The target was an Hpt domain-containing protein from Agaricicola taiwanensis, possibly a single domain of it. Its site was a mostly helical surface, with aliphatic and aromatic side chains lying among charged ones.

Target sequence: MPPTDLRAFAKYIPGEGLDEAALERAEQALQALEGNFGAWMQHEVDALVTEREALRLPVASARAFDPFYRASHDLRGQAATFGYPVAGEIADNLCNYMDAVSLPDGISMEFVDAHINAIVAVLREDVRDSSNPIARALLWELGEARKRFAPSPADGDDAEASGQA

The starting design was an 89-residue minibinder: SEEIERIREEIIREAEKLEKRGAGDSEALDKLLDFLSSAFGFSEETRRELRNDPKELFKVLIYLVRNREPSERALRVILRFLKIIERMQ

Every structure and outcome here was computed, and none was measured. Each variant was compared with the working design, the best so far.

The first variant combined G41M, E56H and R73Y. The binder's Gly41 grazed target Ala8, its Glu56 touched Pro3 and hydrogen-bonded to Thr4, and its Arg73 touched Leu23 and formed a salt bridge with Glu27. The predicted effect was negative. His56 lost the bonds to target Thr4, and Tyr73 replaced the salt bridge with a hydrogen bond, suggesting poorer polar pairing.

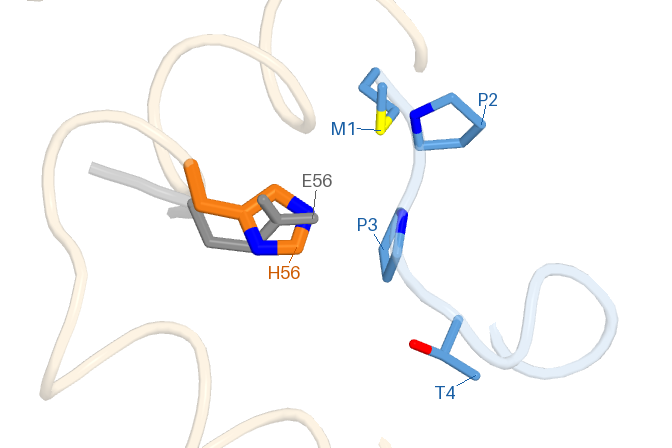
E56H beside target Met1 to Thr4, with the old side chain gray, the new one orange and target residues blue. Only one of the repeated predictions is pictured each time, with dashes for its possible hydrogen bonds; the text counts only contacts that most of the models share.

Next came F35L and F40L in helix 2, with E56D in helix 4. Binder Phe35 had rested on target Ala22, Leu23 and Ala26, Phe40 had brushed Phe9 and Lys11, and Glu56 had bonded to Thr4. This variant was expected to be a much weaker binder. It could not be placed reliably, so no contacts explained the cost of shrinking these side chains.

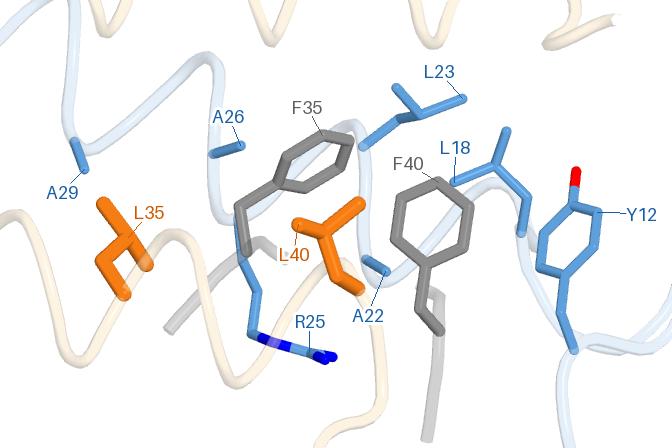
F35L and F40L laid onto the earlier pose, near target Tyr12, Leu18, Ala22, Leu23 and Ala26.

F35H changed the same phenylalanine alongside R87W in helix 5, where binder Arg87 had paired with target Glu44 and contacted Gln78 and Phe82. The modelled interaction got far weaker. No dependable arrangement emerged, though a polar ring on a nonpolar patch, or the bulk of tryptophan, may have fitted poorly.

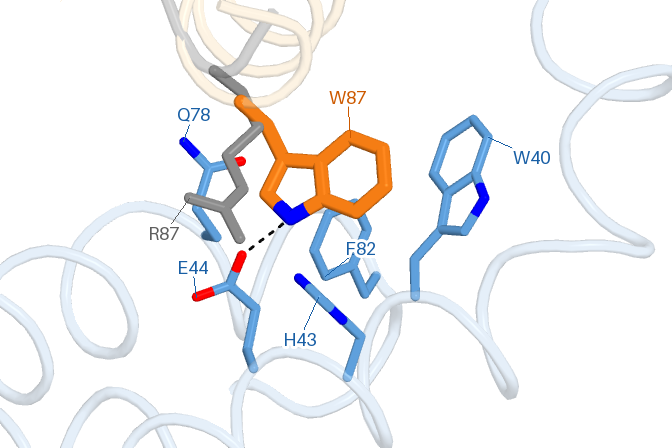
R87W near target Trp40, Glu44, Gln78 and Phe82.

V77K and F81V both lay in helix 5. Binder Val77 had touched target Glu27 and Leu30, while Phe81 had covered Ala26, Leu30 and Leu33. The predicted effect was strongly negative, leaving the binding geometry uncertain. Adding a charge while removing a ring plausibly spoiled this hydrophobic face.

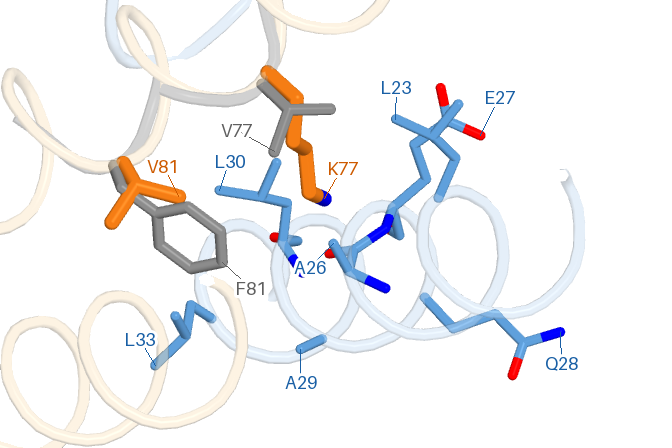
V77K and F81V laid onto the earlier pose, by target Ala26, Glu27, Leu30 and Leu33.

F35G and R87A removed the binder's ring near target Ala22 and its salt bridge to target Glu44. The modelled interaction got stronger, and this became the working design. Gly35 only skimmed target Ala26, while Ala87 sat against Gln78 and Thr81, its backbone hydrogen-bonded to Gln78. Binder Phe40 also gained target Leu18. Very small residues may have let the helices settle as the larger replacements had not, though neither swap was tested alone.

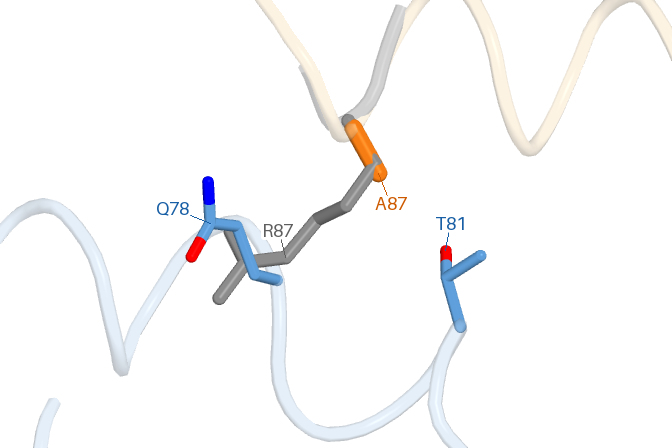
R87A near target Gln78 and Thr81, with the old binder laid onto the new pose.

The loop swaps E69V and S71V came with F81A. The backbone of binder Glu69 had bonded to target Tyr12, which Ser71 grazed, and Phe81 had lain over target Ala26, Leu30 and Leu33. A far weaker binder was expected. There was no trustworthy pose to inspect, but loss of the ring at position 81 was again a suspect.

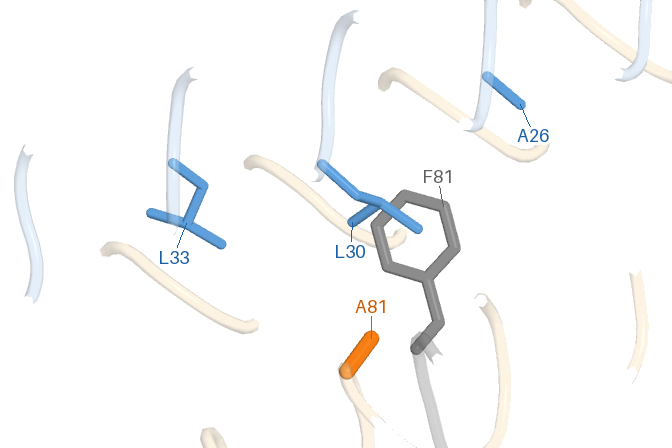
F81A facing target Ala26, Leu30 and Leu33.

F40N and Y63F altered binder Phe40, then against target Tyr12 and Leu18, and Tyr63 in helix 4, against target Phe9. The modelled interaction weakened. Asn40 made only glancing contacts and Phe63 held none steadily. A short amide probably covered the target's leucine less well than a ring, although the lost hydroxyl could also have mattered.

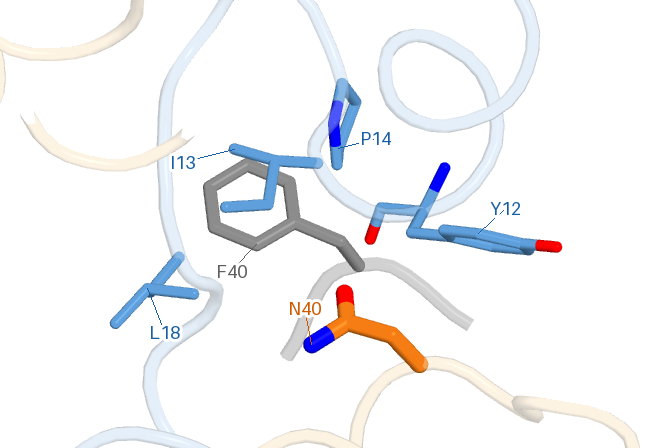
F40N near target Tyr12, Ile13, Pro14 and Leu18, with the old binder laid onto the new pose.

E27Q and E69K replaced two binder glutamates: Glu27 in helix 2, which leaned on target Leu33, and Glu69, whose backbone bonded to target Tyr12. Here the predicted effect was negative. Neither new residue kept a stable contact, so the changed charges may have disturbed how these segments sat.

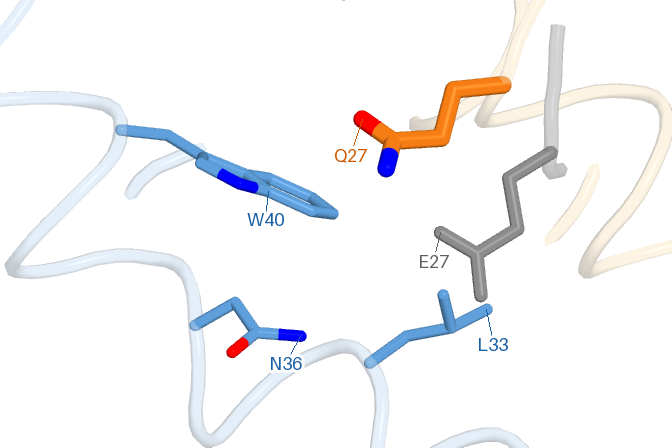
E27Q near target Leu33, Asn36 and Trp40.

E27F and R68F put rings in place of binder Glu27, on target Leu33, and loop residue Arg68, which touched target Tyr12 and bonded to its backbone. The variant was expected to be a weaker binder. Phe27 kept the Leu33 contact and Phe68 met target Ile13, but nonpolar contact apparently did not repay the lost hydrogen bond.

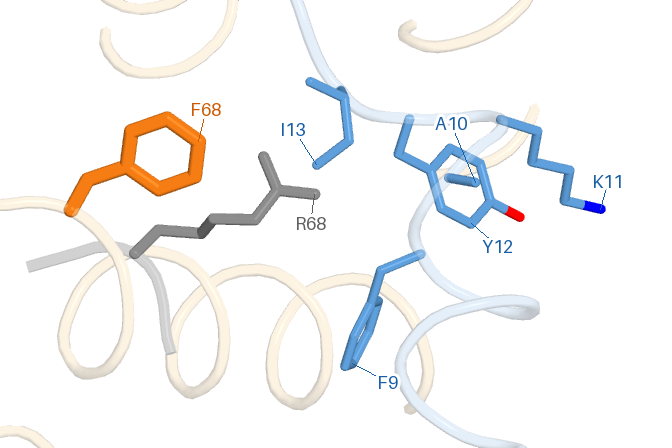
R68F beside target Phe9 to Ile13.

A39M and R80K followed. Binder Ala39 in helix 2 had touched target Leu18, and Arg80 in helix 5 had touched Leu30 and paired with Glu34. The predicted effect was positive, and both swaps were kept. Met39 reached target Ala22 and Leu23, while Lys80 stayed on Leu30 without the salt bridge. The flexible, nonpolar methionine may have filled enough space to outweigh that loss and a lost hydrogen bond from binder Ser38 to target Arg25, but its share was not isolated.

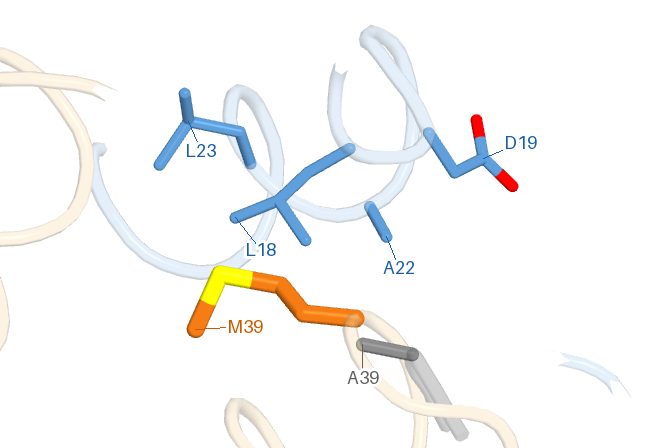
A39M among target Leu18, Asp19, Ala22 and Leu23.

Another variant joined K59R, F81Y and M88V. Binder Lys59 had brushed target Met1, Phe81 had contacted Ala29, Leu30 and Leu33, and Met88 had rested on Trp40 and Phe82. It was expected to be a stronger binder and became the working design. Arg59 had no lasting contact, and Val88 kept both aromatic partners. Tyr81 stayed on the leucines and hydrogen-bonded to the target backbone at Ala26 and Leu30. This added polar anchoring was a plausible contributor among the three swaps.

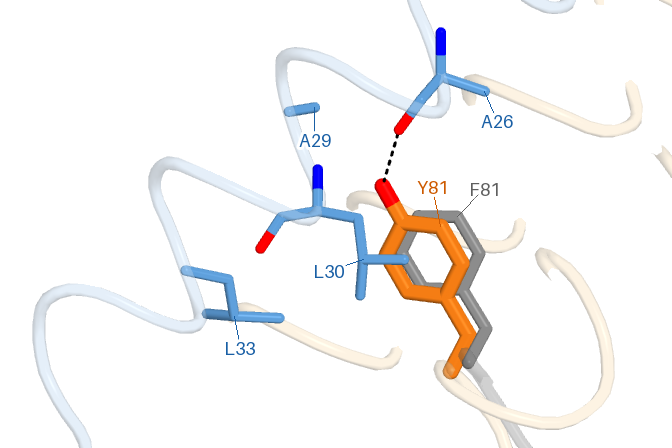
F81Y against target Ala26, Ala29, Leu30 and Leu33.

E56K, Y81F and K83E changed binder Glu56, then on target Met1 to Pro3, the backbone-bonding Tyr81, and Lys83, which skimmed target Thr81. The modelled interaction got weaker. Lys56 lost hold of the target's N-terminus, Phe81 packed without hydrogen bonds, and Glu83 remained peripheral. This fitted a useful role for the hydroxyl, though the charge reversals could also have contributed.

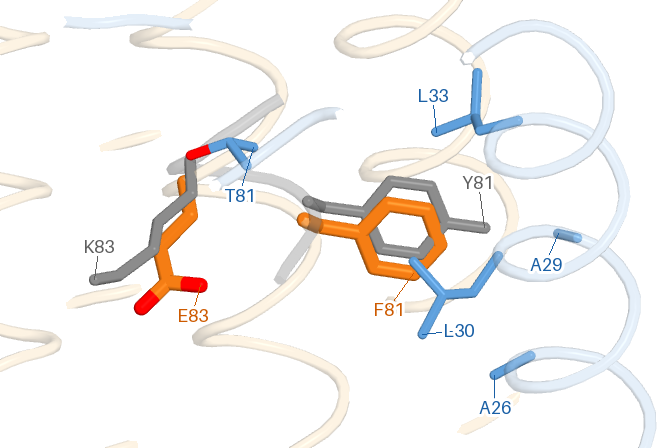
Y81F and K83E with target Ala26, Ala29, Leu30, Leu33 and Thr81.

A28P, F42Y and V88L were tried together. Binder Ala28 in helix 2 had grazed target Leu33, loop residue Phe42 had lain on Leu6, and Val88 had met Trp40 and Phe82. Their predicted effect was negative. The binder shifted, with Pro28 on target Trp40 and Tyr42 bonded to the backbone of target Tyr12, while Leu88 kept its partners. Binder Met39 traded target Ala22 and Leu23 for Ala26. That displacement, or proline strain in a helix, could have been responsible.

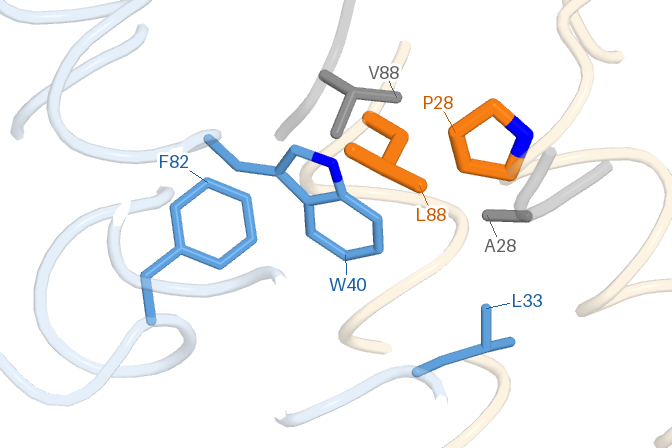
V88L and A28P with target Leu33, Trp40 and Phe82.

M39W enlarged the binder residue on target Leu18, Ala22 and Leu23, while Y81V shortened the one on Leu30 and Leu33. The modelled interaction became much weaker, and no pose could be assigned with confidence. Tryptophan may have crowded its patch, and valine offered neither the ring nor the hydroxyl of tyrosine.

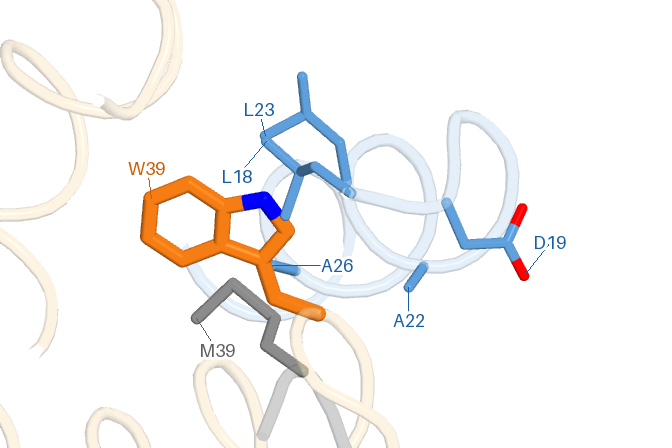
M39W near target Leu18, Ala22, Leu23 and Ala26.

F42Y was also paired with E69D. Binder Phe42 had sat on target Leu6, while Glu69 by then had no steady partner. A weaker binder was expected. Asp69 stayed unengaged, and Tyr42 again bonded to the backbone of target Tyr12 in a shifted pose. Binder Met39 exchanged target Ala22 for Ala26, and Arg73 lost its packing against target Glu27. The recurring shift suggested that the new hydrogen bond came at the expense of fit elsewhere.

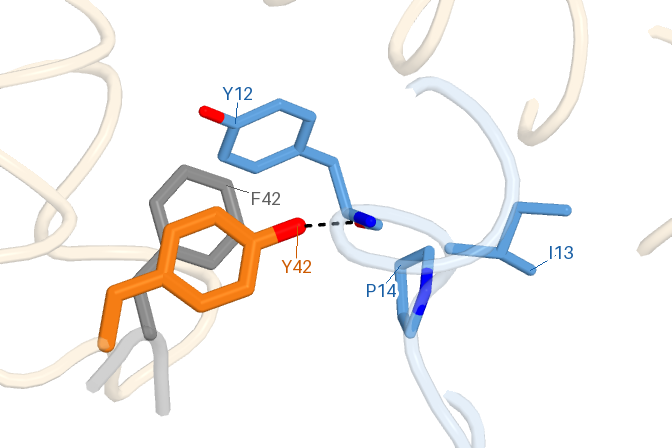
F42Y near target Tyr12, Ile13 and Pro14, with the old binder laid onto the new pose.

The best design overall carried F35G, A39M, K59R, R80K, F81Y, R87A and M88V. Its interface was confidently predicted, and it was expected to be a far stronger binder than the start.

Final sequence: SEEIERIREEIIREAEKLEKRGAGDSEALDKLLDGLSSMFGFSEETRRELRNDPKELFRVLIYLVRNREPSERALRVILKYLKIIEAVQ

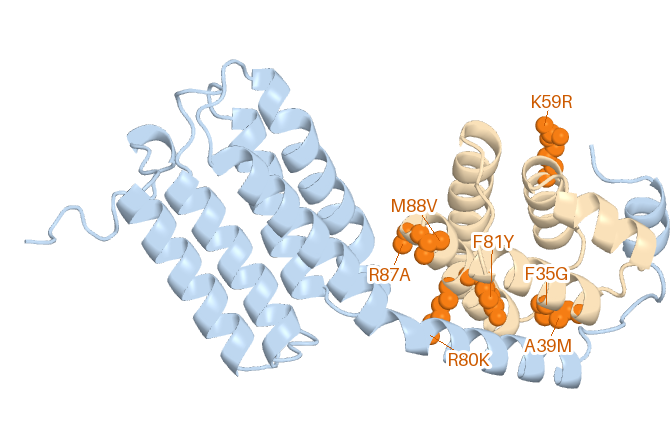
The final complex, with the target pale blue, the binder pale orange and side chains that differ from the start as orange spheres.

For this target, the predictions favored a largely nonpolar face on binder helix 5, with an aromatic residue at position 81, preferably tyrosine, covering target Leu30 and Leu33 and bonding to the nearby backbone. Along that helix, Arg73 paired with target Glu20 and Glu27, Val77 met Leu23, Ile84 and Val88 met the target's aromatic patch around Trp40, and a small Ala87 lay against Gln78. On helix 2, they favored glycine at 35, with methionine at 39 and phenylalanine at 40 around target Leu18. Binder Phe42 on target Leu6, Glu27 on Leu33 and Glu56 at the target's N-terminus also appeared worth keeping. With the caution that swaps always came in groups, the predictions argued against small residues at binder position 81, lysine at 77, tryptophan at 39 or 87, asparagine at 40 and tyrosine at 42.